Q: This design is a 69-residue minibinder against the Brix domain-containing ribosomal biogenesis protein from Methanothrix.

The target: MLVTTSRDPSAKARRLGKALALFLSVPYVNRGKQSPSDDDTWLVVVEDHGNPRGLVKRSNGLDEQLSFKVVLEPMPAKGRSKKIVSVVTGRMEEALPIARFFELEWQESLAHQPLRALVVASGEIDFVDEDEAKFRLKIC

The starting binder: MPNWFLRMLGRVGDDEVREYLGLNAAFTVRALRRGNVDPELARRVYERYRHLMPPEVARAFEEFLRRAQ

Predicted complex (target, then binder):
């Protein structure tokens, strides 16, 4: 799985793409002149008027979209993050579709004490690491 | 994760708070017993949501807050 943006991305879209790649422990790829390969799964940050509005997952010639607004913006990504497998937590009805989209394990609760998690609650996804939400998306 | 979880409760409604404190009771009790929680945050959460807590969670808050004085 790789993260990229649309062509000629806004600063906000590039920042979100890098933060997401760092959080998920996957490569961030500059879109440049390259088109996404059909051999990989791609998460593409898409925007509307310079604001990130969604992710398009492209895999095996199929597209799936997650639409959102950024309600807590990530800080600029710095350095390397430890490779940590993220999990998705929350109620099944809300969290399981998010877990399937990101291809991550779903856990109903925090009982397993995950080090890094996408926590789905009340229509929002908190990207939580080090006891802190690094960014937050409100699902549309 | 424990301080983030306690702050998150302030962003949801009472029905969700009751549900999340039930689902994460063991996690919450363990965090309070280990002392991995900000005492001021814990006091605010306890005072506001005590009536929504499972008994074991309420006791863990009370024990933690007593120690934190």
């Amino acid at each position: 799985m790789l993260v990229t943006t649309s062509r000629d991305p806004s600063a906000k879209a590039r920042r979100l793409g890098k933060a997401l790649a760092l959080f998920l422990s996957v490569p961030y790829v500059n879109r440049g002149k390259q088109s996404p390969s059909d051999d990989d799964t791609w998460l593409v940050v898409v925007e509307d008027h310079g604001n990130p509005r969604g992710l398009v997952k492209r895999s095996n010639g199929l597209d799936e979209q997650l639409s959102f607004k950024v309600v807590l913006e990530p800080m600029p990504a710095k350095g390397r993050s430890k490779k940590i497998v993220s999990v998705v937590t929350g109620r099944m009805e809300e969290a399981l579709p998010i877990a399937r989209f990101f291809e991550l394990e779903w856990q109903e609760s925090l009982a397993h004490q995950p080090l890094r998690a996408l926590v789905v609650a009340s229509g929002e996804i908190d990207f939580v690491d080090e006891d802190e939400a690094k960014f937050r998306l409100k699902i549309c | 994760m424990p301080n983030w979880f306690l702050r998150m409760l302030g962003r949801v409604g009472d029905d969700e708070v009751r549900e999340y404190l039930g689902l994460n009771a063991a996690f919450t009790v363990r965090a309070l017993r280990r002392g991995n929680v900000d005492p001021e945050l814990a006091r605010r959460v306890y005072e506001r949501y005590r009536h929504l807590m499972p008994p074991e969670v309420a006791r863990a808050f009370e024990e933690f807050l007593r120690r934190a004085q």

How does it sit?

A: Binder M1 and the first helix lie against target V119, D126, V128 and the loop residue D131. The second helix runs along target R91 and the loop from E108 to Q113. Every structure and effect described here is a model's prediction, plausible but never measured.

Q: V to Q at binder position 12: keep or toss, binding-wise?

A: Either, as predicted binding is about the same. V12 only grazes target S122, while glutamine hydrogen bonds to it. That bond may merely replace one with water. The starting design remains the current lead.

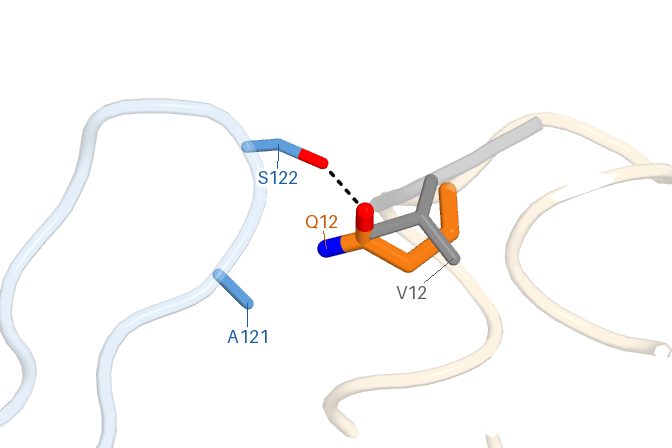
V to Q at position 12 beside target A121 and S122, with the old side chain gray, the new one orange and target residues blue. Throughout, dashed lines are the polar contacts of just the one model drawn; the text follows the consensus of the predictions, so the two can differ.

Q: If a variant with R to Q at position 11 and L to N at position 23 were built, would it beat the current lead?

A: Probably not; it is predicted to fall short. Binder R11 forms salt bridges with target E124 and D126, and binder L23 rests against target E108 and S109. The variant cannot be placed reliably. Losing the charge, the nonpolar contact or both could be responsible.

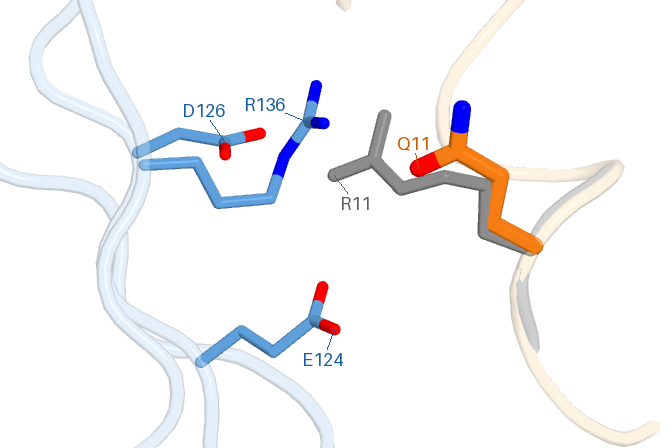
R to Q at position 11, laid onto the earlier pose, near target E124, D126 and R136.

Q: Is F to L at position 27 worse for binding than the current lead?

A: Yes, far worse in the model. F27 lies against target L110 and Q113, and the leucine variant has no dependable placement. Leucine is also hydrophobic, so the ring's size or flat face may matter.

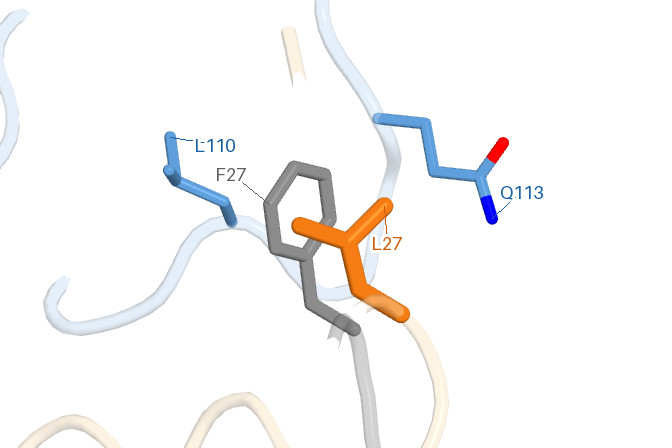
F to L at position 27, with target L110 and Q113.

Q: M to Q at position 1: keep or toss?

A: Toss; predicted binding drops sharply. M1 nestles among target L110, P114 and V128, and its backbone hydrogen bonds to target D131. The new contacts are uncertain, but a polar amide probably suits that greasy patch poorly.

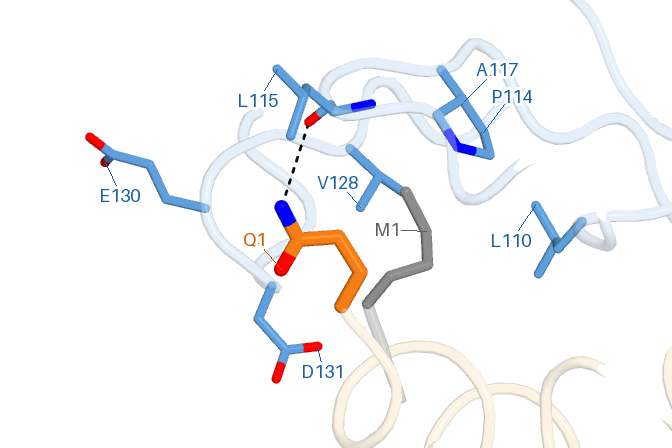
M to Q at position 1, with target L110, P114, V128 and D131.

Q: Would R in place of M at position 1 beat the current lead?

A: Probably not; its computed binding is worse. No clear pose emerges, though arginine would presumably bring a charge to the nonpolar surface that methionine covers.

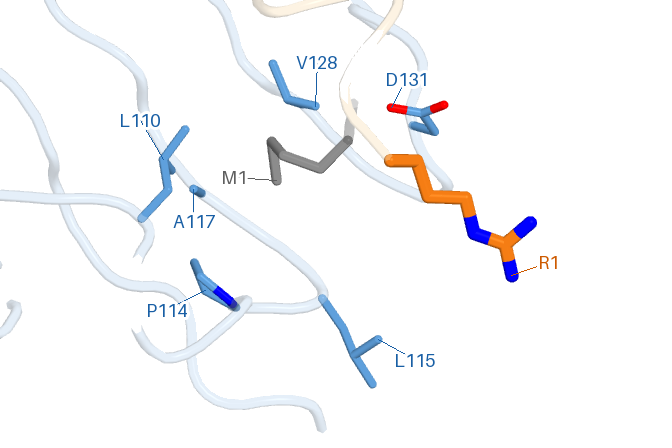
M to R at position 1, near target L110, P114 and V128.

Q: Does L to A at position 23 bind worse than the current lead?

A: Yes, it is predicted to. The variant's position is unresolved, but a lone methyl group may be too small to replace leucine against target E108 and S109.

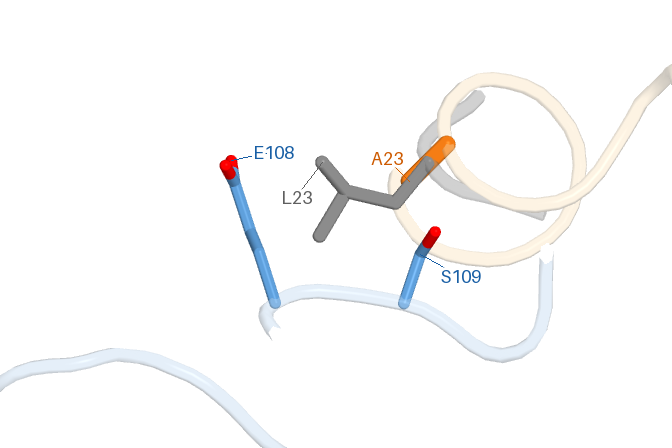
L to A at position 23, beside target E108 and S109.

Q: Keep or toss M to F at position 1?

A: Toss; modelled binding worsens. There is no trustworthy pose to inspect. Hydrophobicity alone seems insufficient near target V128, where a flexible methionine may fit better than a rigid ring.

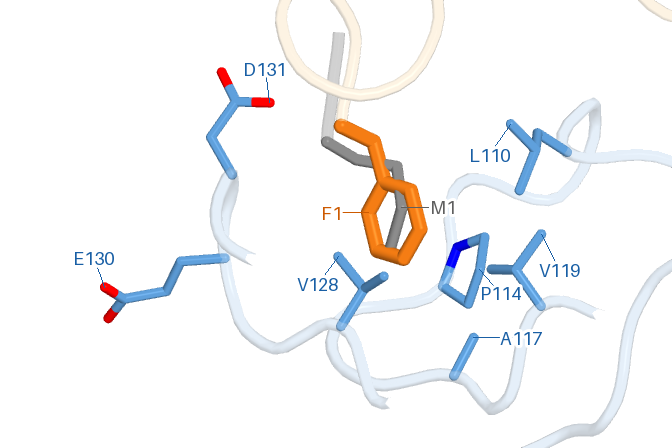
M to F at position 1, with target L110, P114, A117 and V128.

Q: Assuming W to Y at position 4 were built, would it beat the current lead?

A: Most likely, yes, and by a wide predicted margin. Both rings contact target V119 and V128 and hydrogen bond to target D126, while the backbone bonds to target D131. Tyrosine trades contact with target A133 for packing against D131, and binder N24 gains contact with target S109. The smaller ring may fit more comfortably while its hydroxyl serves the aspartate, although such similar contacts hardly explain so large a gain. This becomes the current lead.

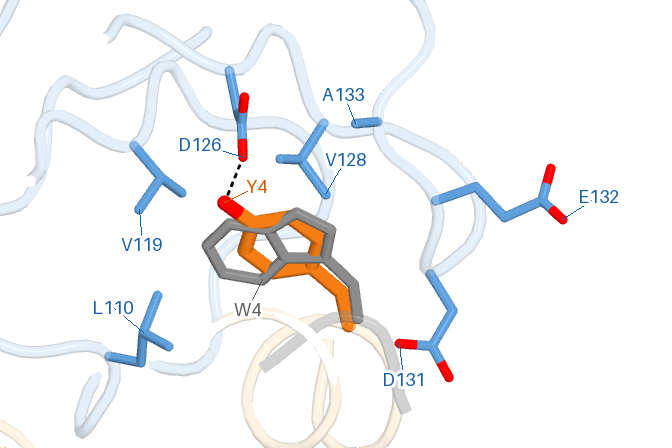
W to Y at position 4, among target V119, D126, V128, D131 and A133.

Q: Is a variant with M to A at position 1 and R to N at position 7 worse than that lead?

A: Yes, it is expected to bind far worse. In the current lead, M1 lies against target R116, A117 and V128 and bonds through its backbone to D131; alanine only touches D131. Binder R7 hydrogen bonds to the backbone of target D131, whereas the shorter asparagine makes no lasting contact. Either loss could contribute.

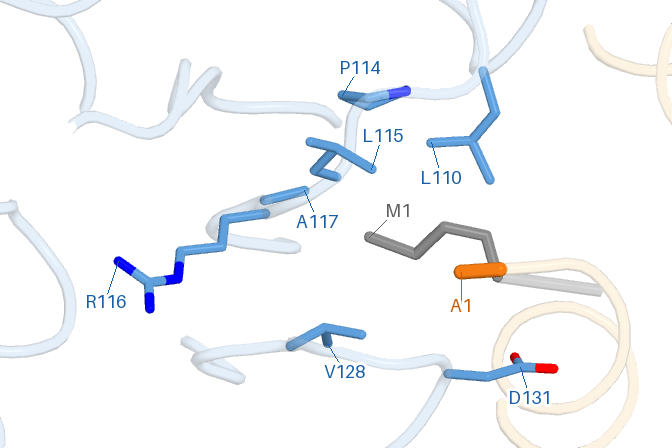
M to A at position 1, with target R116, A117, V128 and D131.

Q: M to K at position 1: keep or toss?

A: Toss; computed binding is much weaker, with no settled pose. Lysine is long and flexible like methionine, so its charged tip is the likely problem beside target A117 and V128, perhaps made worse by nearby R116.

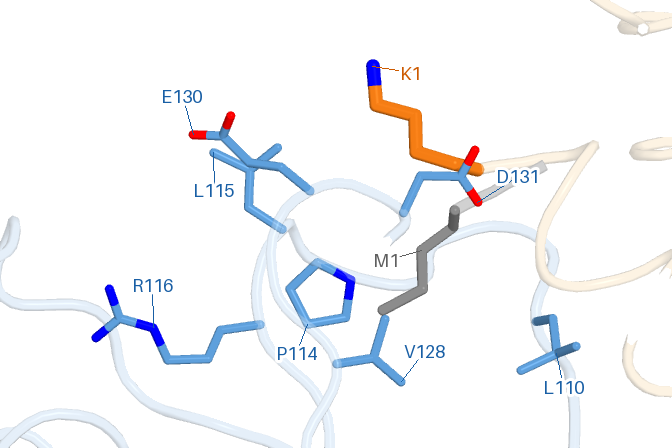
M to K at position 1, near target R116, V128 and D131.

Q: Would P to R at position 2 outdo the current lead?

A: Probably not; the prediction puts it far behind. P2 only brushes target D131, and the variant cannot be positioned with confidence, so contacts do not explain this. Proline's rigidity may help shape the start of the first helix.

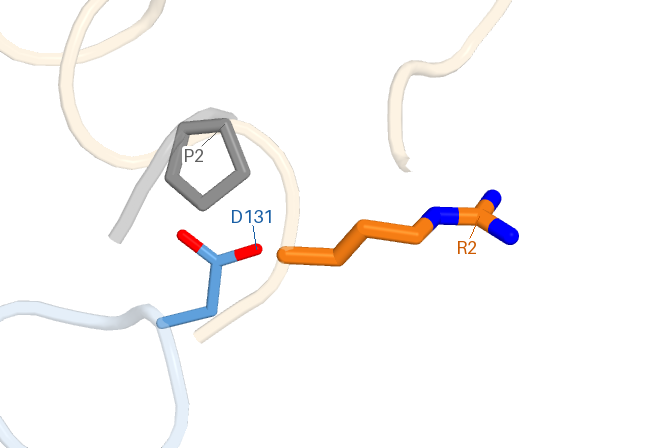
P to R at position 2, laid onto the earlier pose, beside target D131.

Q: Is E to Y at position 19 worse than the current lead?

A: No, it is predicted to bind better. E19 forms a salt bridge with target R91. Tyrosine gives that up but still lies against R91 and adds a hydrogen bond to target E108. Contact with target S109 also passes from binder N24 to L23. A ring tipped with a hydroxyl plausibly suits both the arginine and the glutamate. The mutation joins Y4 in the current lead.

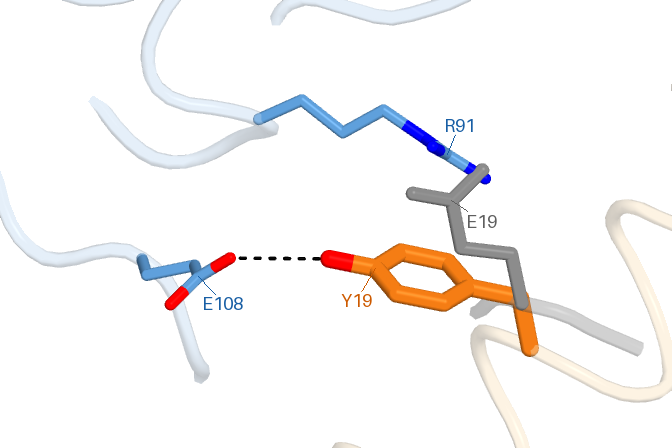
E to Y at position 19, with target R91 and E108.

Q: Keep or toss N to Y at position 3?

A: Toss; expected binding falls steeply. N3 hydrogen bonds to target D131 through both backbone and side chain. The variant's pose is uncertain, but a bulky ring probably cannot reproduce that close arrangement.

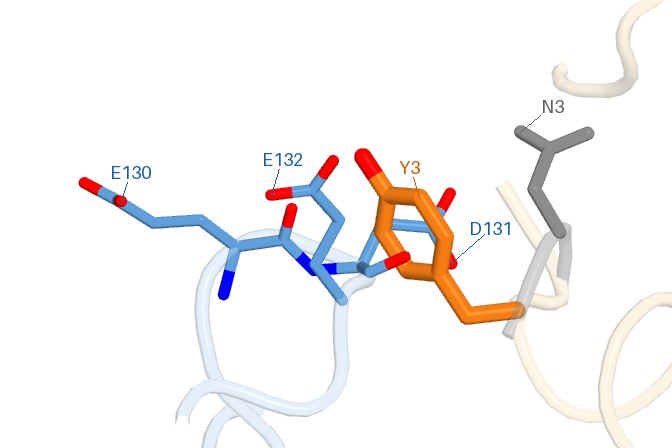
N to Y at position 3, laid onto the earlier pose, near target E130, D131 and E132.

Q: Would N to D at position 3, together with Y to W at position 4, beat the current lead?

A: Probably not; it falls far short in the model. Binder D3 loses its hold on target D131, plausibly because like charges repel. Binder W4 touches only target V119 and V128, without tyrosine's hydrogen bonds to D126 and D131. Binder Y20 gains contact with target A121. Tryptophan makes both bonds in the starting design, so the aspartate may be unsettling its neighbour too.

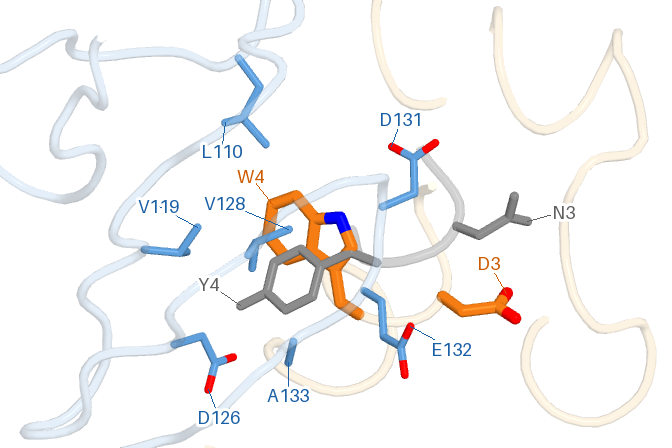
Y to W at position 4 and N to D at position 3, with target V119, D126, V128 and D131.

Q: Is a variant with P to Y at position 2 and F to M at position 27 worse than the current lead?

A: Yes, its predicted binding is far worse. Tyrosine adds hydrogen bonds to target Q113 and, through its backbone, D131, while methionine keeps phenylalanine's partners, target L110 and Q113. However, binder N3, Y4 and N24 lose packing against target D131, A133 and L110 respectively, though binder M1 gains target P114. The new contacts may come at the expense of better ones, and neither mutation can be blamed alone.

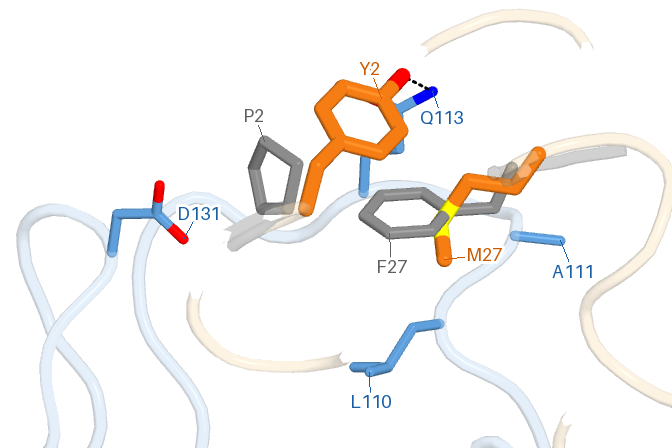
F to M at position 27 and P to Y at position 2, with target L110, Q113 and D131.

Q: Y to Q at position 20 with L to V at position 23: keep or toss?

A: Keep; modelled binding improves, and both enter the current lead. Position 20 skims target A121 before and after, and valine touches target E108 and S109 more lightly than leucine. Binder Y19 now settles against target E108 and binder N24 against S109, while binder R34 loses a hydrogen bond to target Q113. Smaller side chains may let their neighbours sit closer, but the two mutations' shares are unknown.

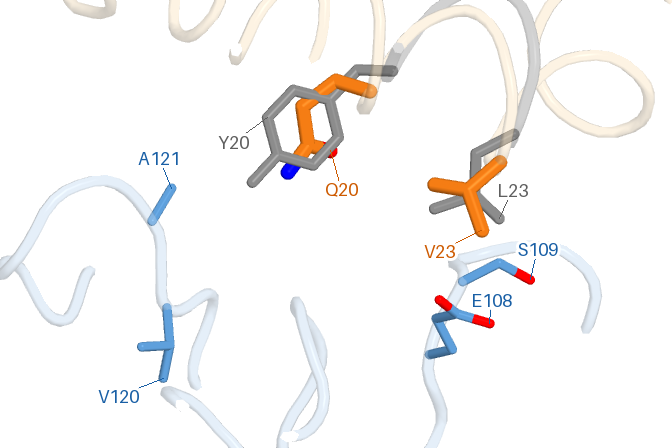
L to V at position 23 and Y to Q at position 20, with target E108, S109, V120 and A121.

Q: Would Y to L at position 4 plus V to R at position 23 beat the current lead?

A: Probably not; it is computed to trail badly. Leucine keeps contact with target V119, V128 and A133 but cannot hydrogen bond to D126. Arginine gains a salt bridge with target E108, while binder Y19 loses its packing there and binder M1 shifts from target A117 toward L110 and P114. Losing tyrosine may outweigh the new bridge, though arginine could itself be disruptive.

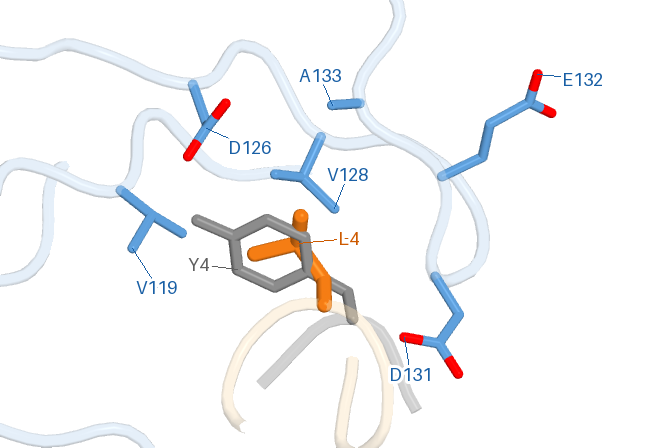
Y to L at position 4, among target V119, D126, V128 and A133.

Q: Which design ranks best overall?

A: The one carrying W to Y at position 4, E to Y at position 19, Y to Q at position 20 and L to V at position 23. It is predicted to bind far better than the start, with a confidently modelled interface.

Its sequence: MPNYFLRMLGRVGDDEVRYQLGVNAAFTVRALRRGNVDPELARRVYERYRHLMPPEVARAFEEFLRRAQ

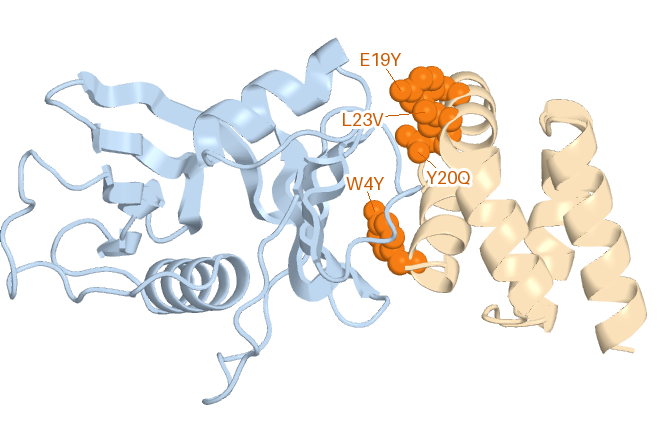
The whole final complex, with the target pale blue, the binder pale orange and side chains that differ from the start as orange spheres.

Q: What does this target want from a binder?

A: The predictions favor a closely fitted N-terminus. That means flexible, nonpolar methionine at position 1 against target A117 and V128, proline at 2, and asparagine at 3 bonding to target D131. At position 4 they strongly favor tyrosine, which covers target V119 and V128 while bonding to D126. Binder R7 reaches the backbone of target D131, and binder R11 pairs with target E124 and D126, although neither arginine is tested alone.

On the second helix, they favor tyrosine at 19 between target R91 and E108, and phenylalanine at 27 against target L110 and Q113, with glutamine at 20 and valine at 23 as a pair. In support, binder N24 bonds to the backbone of target L110 and binder E16 pairs with target R91.

They disfavor polar, charged or aromatic replacements at position 1, arginine at 2, a bulky or probably an acidic residue at 3, alanine at 23 and leucine at 27. They also argue against adding a hydrogen bond or salt bridge at the cost of the contacts around binder position 4.